Side-chain replacements in a nanobody against a MoaD/ThiS family protein

The target is a MoaD/ThiS family protein from Nocardioides, possibly a single domain of it: MSPESSPSSQNETQIIVRYWASARAATGVNEDRLSTDGTLSISDVRDRVLALHPDSDNLERVVASCSVLVDDEPLGRRDPSTVLVSPGQSVEFLPPFAGG

The starting nanobody, numbered sequentially like the target, is: QVQLQESGGGLVQPGGSLRLSCAASGRILGIYLASWFRQAPGKEREFVAVAIYRRGSTFYADSVQGRFTVSRDDAKNTVYLQMNSLKPEDTAVYYCAIYARIAPGILRWYWGQGTQVTVSA

Predicted complex (target, then binder):
Amino acid sequence: MSPESSPSSQNETQIIVRYWASARAATGVNEDRLSTDGTLSISDVRDRVLALHPDSDNLERVVASCSVLVDDEPLGRRDPSTVLVSPGQSVEFLPPFAGG
Amino acid sequence: QVQLQESGGGLVQPGGSLRLSCAASGRILGIYLASWFRQAPGKEREFVAVAIYRRGSTFYADSVQGRFTVSRDDAKNTVYLQMNSLKPEDTAVYYCAIYARIAPGILRWYWGQGTQVTVSA
């Protein structure tokens, strides 16, 4: 059975980035889909997020303050430049709640 | 005040090439993101390409991957877009946009005025 093009093919080639609270406000969207044929570090994901939202001067500061989940697992204290994500995975940016 | 000057647009036949340049002037400490966007008539502005400082990383929209190359000359604060294998659907106004550090801890987006690229037989 040959695969046909379908909506699910986007998830096979994309990293899904989701934004919450002030991060959602800063991007103006619930999510972005990053097309890539390889892995990206979390630092790469942040840079691509910034590049996609050139109307938001404050997004860099907001994202820098966020907790990050990769497929529901917190990044914690790991160095973002060393944590890799692949197409089909998700990244979530969760701002501090009290920093409202 | 930071100003961007784009150049290199014009009329070209399908399959042809153009090289866009974008020179930044004014007081900046450095360019973090050097990007190109485009807007065709009646359509929303869309991302084309970005070159990221110090990692040498570049990223492209799917529609231009393999045909366009973004580059930068940080000594001249200049951003380039080499556009090869041009198609009529590449017709648009192309905008340079940079995310630049203008003071310690302060990043701002700046936009050029746009340059027209027309791909027509």

Every structure and every effect on binding described here comes from computation, not experiment.

The first mutant is Leu33Ile, in the binder's CDR1, where leucine rests against target Leu50 and Ala51. It shows reduced predicted binding. Isoleucine keeps both contacts, but binder Tyr32 loses target Asp47, and binder Tyr99 trades a hydrogen bond to the backbone of target Asp57 for one to target Glu60. Branching closer to the backbone may displace these neighbors.

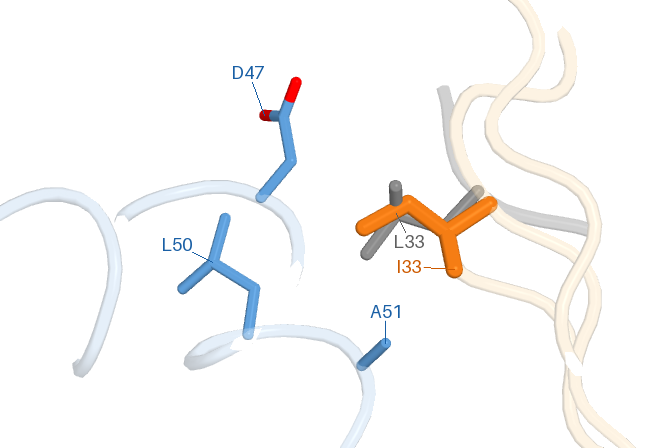
Leu33Ile with target Asp47, Leu50 and Ala51, showing the old side chain in gray, the new one in orange and target residues in blue. These views use one predicted model apiece and draw its polar contacts as dashes; the description keeps to bonds found in a majority of the models.

Trp109Leu replaces a CDR3 residue that lies against target Ala51 and Pro54 and hydrogen-bonds through its backbone to target Asp57. With this replacement, binding is expected to weaken greatly. The mutant cannot be placed reliably on the target, perhaps because leucine cannot cover the surface that the broad indole ring does.

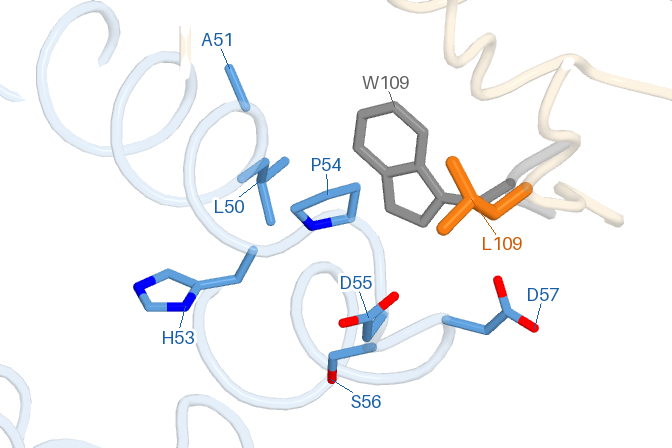
Trp109Leu, laid onto the parent's pose, with target Ala51, Pro54 and Asp57.

In Arg55Leu/Tyr99Trp, the original CDR2 arginine forms salt bridges with target Asp44 and Asp47, while the CDR3 tyrosine bonds to the target's Asp57 backbone and touches its Glu60. Calculations indicate that the pair disfavors complex formation. Leucine hardly reaches the aspartates, tryptophan contacts Asp57 and Glu60 without the hydrogen bond, and binder Tyr32 loses Asp47. Lost charge pairing is a plausible cause, though neither replacement is tested alone.

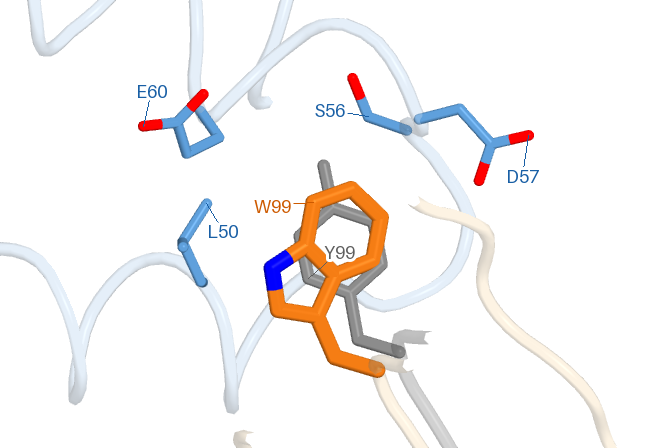
Tyr99Trp with target Leu50, Asp57 and Glu60.

Arg54Ser/Gly56Asp changes two CDR2 residues that have no steady hold on the target. The predicted outcome is a gain in binding, and this mutant becomes the parent sequence. Serine only grazes target Asp47 and the new aspartate makes no lasting contact, so the contacts do not explain the gain.

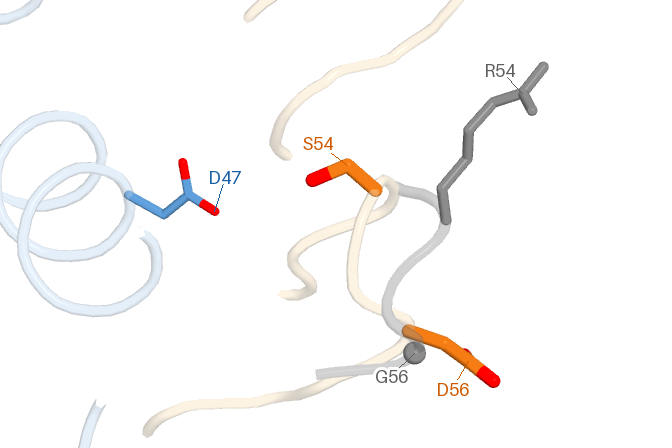
Arg54Ser/Gly56Asp with target Asp47.

Arg101Glu reverses the charge of a CDR3 residue with no persistent target contact. The computed verdict is strongly destabilizing for binding. Glutamate makes no contact either, yet binder Tyr32 loses target Asp47 and binder Leu107 loses target Glu60. The acidic target may repel it from a distance, although the previous mutant tolerates added negative charge elsewhere.

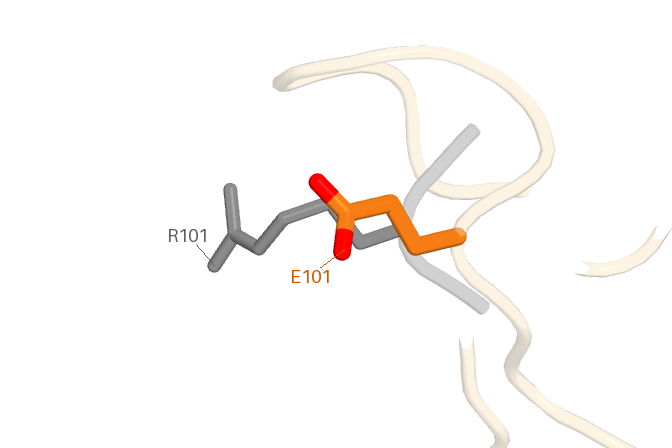
Arg101Glu, with no target residue near enough to draw.

Leu33Ile is now applied to the new parent sequence, where leucine still touches target Leu50 and Ala51. The variant shows reduced binding in the model. Those contacts survive, but binder Tyr32 packs less against target Asp47 and Leu50, and binder Leu107 leaves target Glu60. Isoleucine seems to sit poorly beside Tyr32.

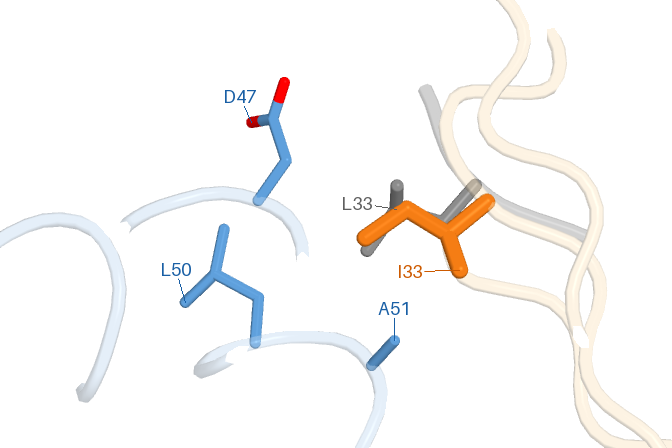
Leu33Ile with target Asp47, Leu50 and Ala51.

Arg55Phe/Phe59Tyr alters CDR2, where the arginine touches target Ser43 and pairs with target Asp44, and the phenylalanine leans on target Arg48. Binding is predicted to weaken sharply. No dependable complex emerges. Removing the positive charge beside the aspartates may again be costly, but the added hydroxyl at binder position 59 could contribute.

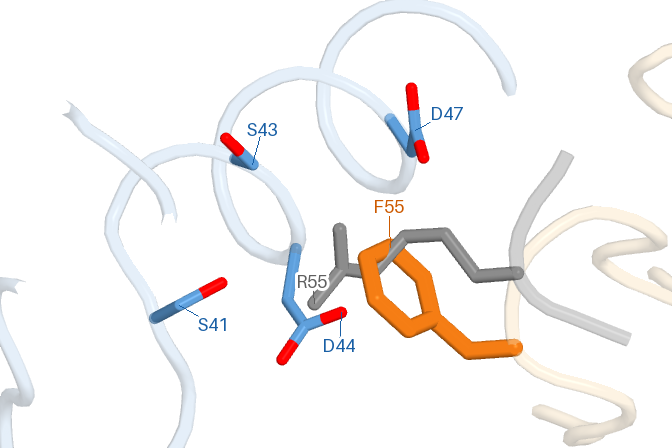
Arg55Phe with target Ser43, Asp44 and Asp47.

Phe59Gln/Trp109Val removes the rings that meet target Arg48 and target Ala51 and Pro54, respectively. Calculations indicate that this strongly disfavors the complex, and its geometry is uncertain. The result agrees with a need for a large side chain at binder position 109, though glutamine's share is unknown.

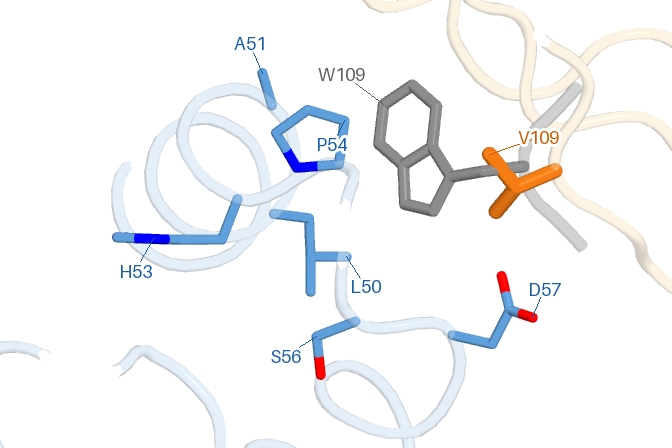
Trp109Val, laid onto the parent's pose, with target Ala51, Pro54 and Asp57.

Tyr32Trp/Phe59Asn replaces the CDR1 tyrosine, which hydrogen-bonds to target Asp47 and touches target Leu50, and the phenylalanine beside target Arg48. The modelled outcome is a loss of binding. Tryptophan keeps the hydrogen bond and reaches target Glu60, asparagine bonds to Arg48, and binder Arg55 gains contact with Asp47. These contacts leave the loss unexplained: an extra hydrogen bond does not guarantee improvement.

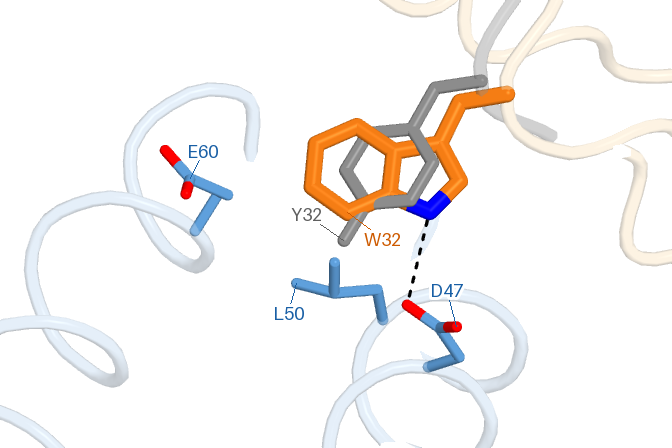
Tyr32Trp with target Asp47, Leu50 and Glu60.

Val50Ala shortens a CDR2 side chain that presses on target Ala51. It is predicted to stabilize binding and is carried into the parent sequence. Alanine scarcely touches Ala51, but binder Ser35 now hydrogen-bonds to that residue's backbone, binder Phe59 reaches its side, and binder Phe37 meets target Leu52. The smaller residue probably lets the target helix settle closer, outweighing contacts lost by binder Tyr32, Tyr99 and Leu107.

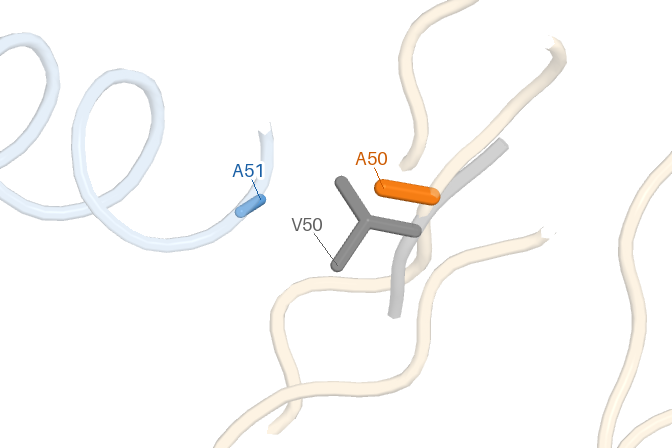
Val50Ala with target Ala51.

Tyr32Lys/Leu33Ile changes the tyrosine bonded to target Asp47 and the leucine against target Leu50 and Ala51. This variant shows improved predicted binding and becomes the parent sequence. Lysine forms a salt bridge with target Glu60, while isoleucine keeps leucine's contacts. The charge pair is an attractive explanation, but isoleucine may also fit better with Tyr32 gone, so neither can take sole credit.

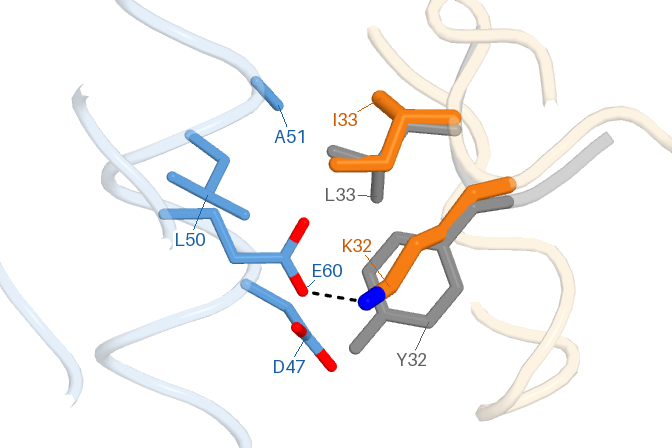
Tyr32Lys/Leu33Ile with target Asp47, Leu50, Ala51 and Glu60.

Ser35Asp/Thr58Pro replaces the CDR1 serine bonded to the backbone of target Ala51 and a CDR2 threonine that brushes target Arg48. Binding is expected to weaken greatly, and the model finds no convincing placement. Aspartate may bury a charge against the target backbone, and proline may distort CDR2.

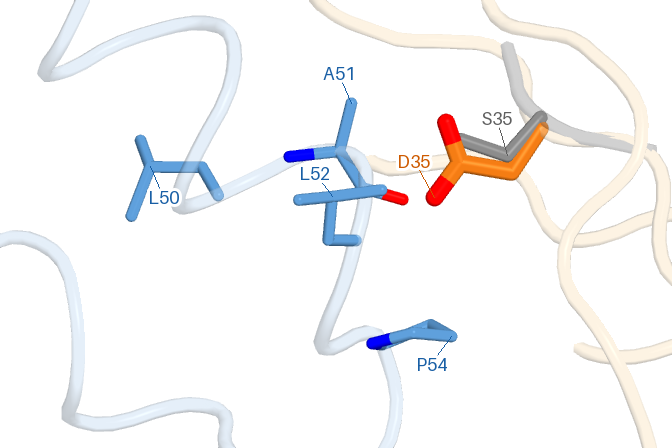
Ser35Asp, laid onto the parent's pose, with target Ala51, Leu52 and Pro54.

In Ser54Pro/Tyr99Phe, the outgoing serine grazes target Asp47 and the tyrosine now hydrogen-bonds to target Glu60. Calculations indicate that the pair disfavors binding. Phenylalanine still touches Glu60 but lacks the bonding hydroxyl, proline makes no steady contact, and binder Arg55 packs less against target Ser43 and Asp44. Either the missing hydroxyl or a stiffened loop could be responsible.

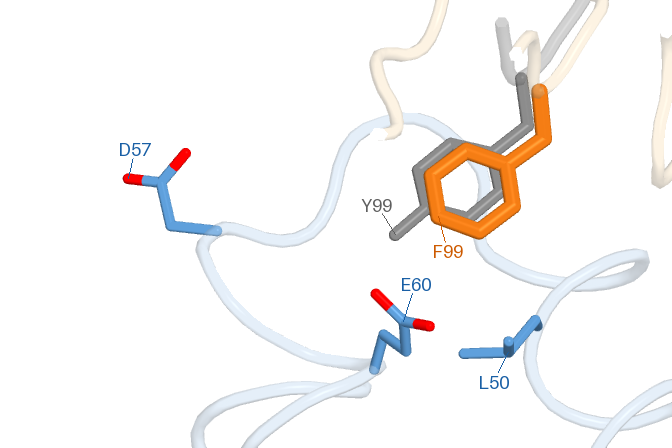
Tyr99Phe with target Leu50, Asp57 and Glu60.

Tyr99Asp changes that same partner of target Glu60 on its own. The predicted outcome is a loss of binding. Aspartate brings a negative charge close to Glu60, and repulsion and the missing ring probably outweigh new bonds from binder Lys32 to target Asp47 and binder Trp111 to target Asp55.

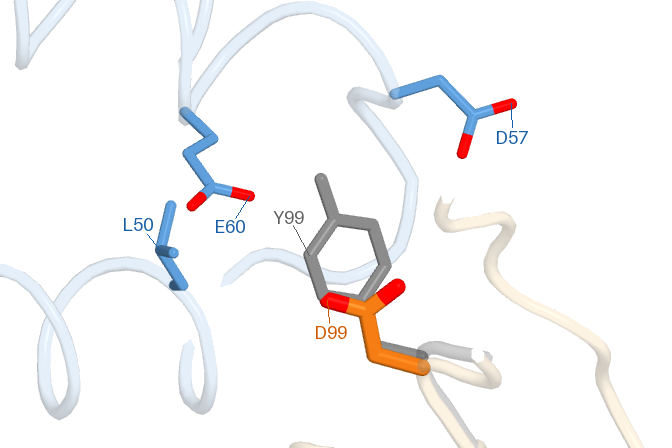
Tyr99Asp with target Leu50, Asp57 and Glu60.

Ala50Ile/Ile52Gln alters the CDR2 alanine just within reach of target Ala51 and the isoleucine lying on target Asp47 and Arg48. The computed verdict is strongly destabilizing. The new isoleucine contacts Ala51, glutamine keeps only Asp47, and binder Phe59 loses target Ala51 and Leu52. Bulk at position 50 may hold the helix away, though glutamine could also matter.

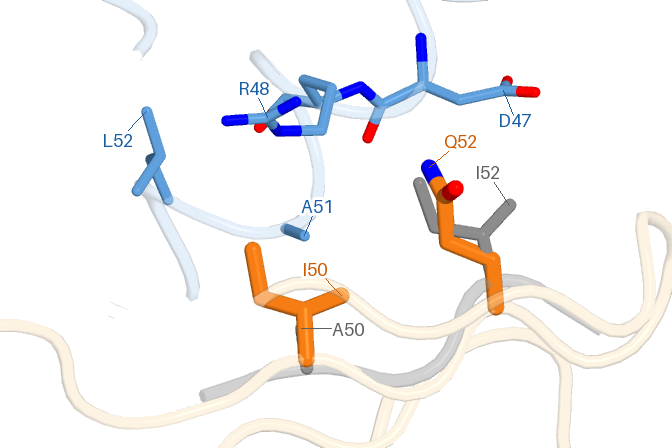
Ala50Ile/Ile52Gln with target Asp47, Arg48, Ala51 and Leu52.

Arg108Ile replaces a CDR3 arginine that touches target Asp57. The variant shows essentially unchanged predicted binding and is not kept. Isoleucine makes no steady contact, so the arginine's contact, which is not a salt bridge, appears dispensable.

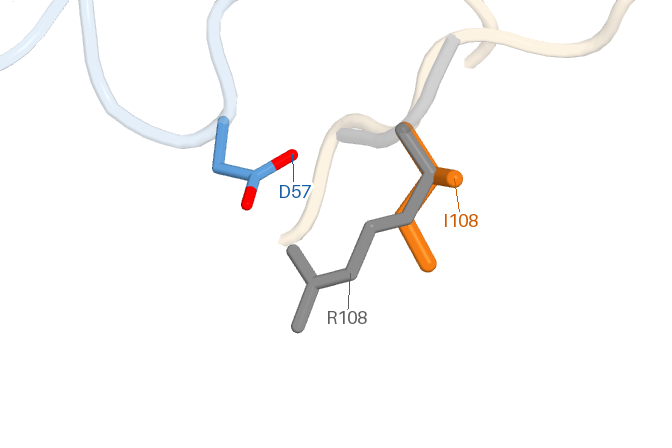
Arg108Ile with target Asp57.

Phe59Met replaces the ring now resting on target Arg48, Ala51 and Leu52. Binding is expected to stay about the same, and the parent sequence stands. Methionine retains Arg48 and Leu52, while binder Ser54 and the backbone of binder Thr58 gain hydrogen bonds to target Asp47 and Arg48, respectively. A flexible hydrophobic chain apparently can substitute for the ring.

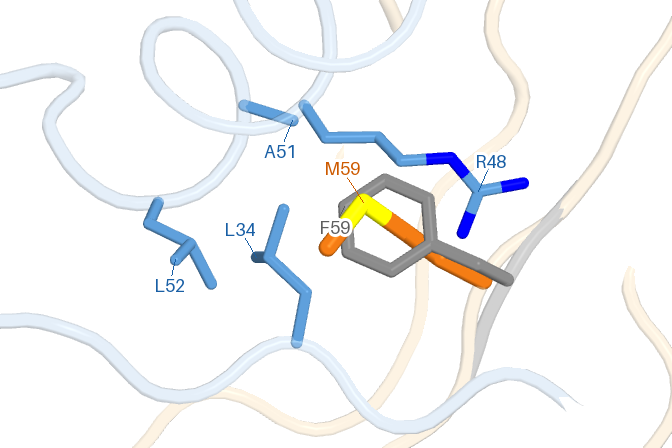
Phe59Met with target Arg48, Ala51 and Leu52.

Ile33Leu/Ala50Val restores two starting residues, replacing the isoleucine on target Leu50 and Ala51 and the alanine near Ala51. Calculations indicate that this strongly disfavors the complex. Both touch Ala51, and binder Arg55 gains a bond to the target's Ser43 backbone, but binder Ser35 loses its hydrogen bond, and binder Phe37 and Ile52 lose target Leu52 and Arg48, respectively. This fits crowding by valine, although leucine's part is not isolated.

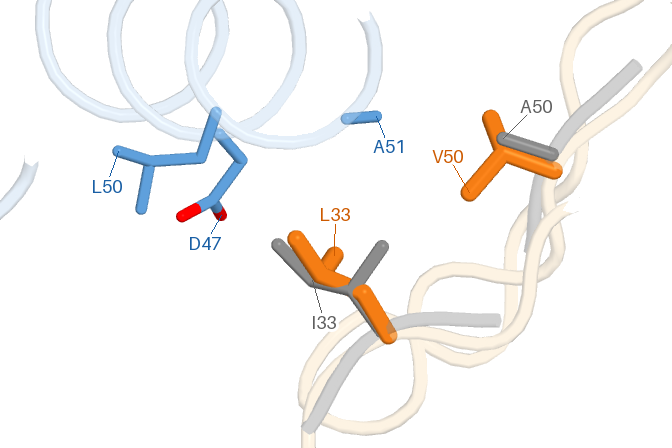
Ile33Leu/Ala50Val with target Asp47, Leu50 and Ala51.

Ser35Leu/Arg108His replaces the serine bonded to the target's Ala51 backbone and the arginine beside target Asp57. The predicted outcome is a large loss of binding. Leucine touches target Pro54 and histidine hydrogen-bonds to Asp57, but binder Phe37 and Phe59 lose target Leu52, and binder Ile52 loses target Arg48. Since position 108 tolerates isoleucine, the likelier cause is leucine, which is bulky and cannot make serine's bond.

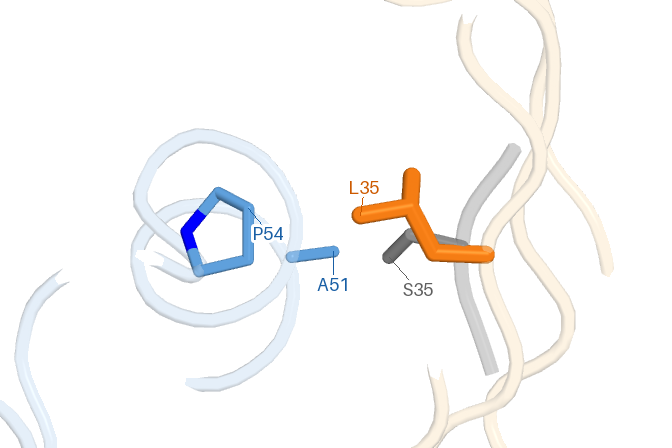
Ser35Leu with target Ala51 and Pro54.

The best design carries Tyr32Lys/Leu33Ile/Val50Ala/Arg54Ser/Gly56Asp and is predicted to bind far better than the start, with a confidently modelled interface. Its sequence is: QVQLQESGGGLVQPGGSLRLSCAASGRILGIKIASWFRQAPGKEREFVAAAIYSRDSTFYADSVQGRFTVSRDDAKNTVYLQMNSLKPEDTAVYYCAIYARIAPGILRWYWGQGTQVTVSA

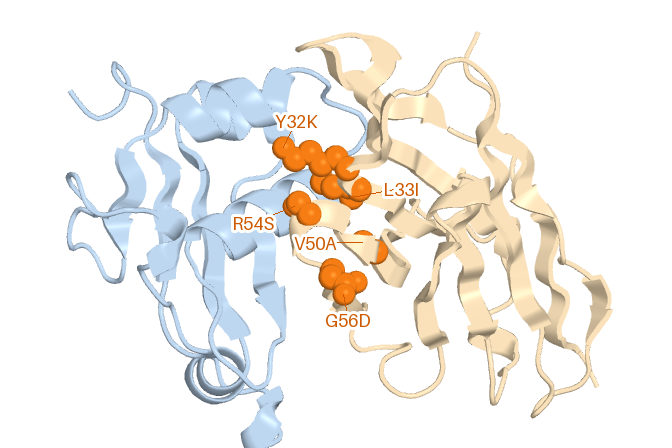
The final complex, with the target in pale blue, the binder in pale orange and side chains that differ from the start as orange spheres.

The predictions favor a close, largely hydrophobic fit around target Leu50, Ala51, Leu52 and Pro54. On the binder, this means the large ring of Trp109, a hydrophobic side chain such as phenylalanine or methionine at 59, and support from Ile33, Ile52 and the framework's Phe37, Phe47 and Trp111. It also means leaving room, with alanine at 50 and a small hydrogen-bond donor, serine, at 35.

Around this patch, the target's acidic residues are best met by positive or hydrogen-bonding partners: binder Arg55 for target Asp44 and Asp47, binder Lys32 and Tyr99 for target Glu60, and binder Arg45, never varied here, for target Asp55. Binder position 108 appears tolerant. The predictions argue against shrinking Trp109 or placing acids at 99 or 101 and, on evidence that comes largely from paired replacements, against enlarging positions 35 and 50 or removing the charge at 55.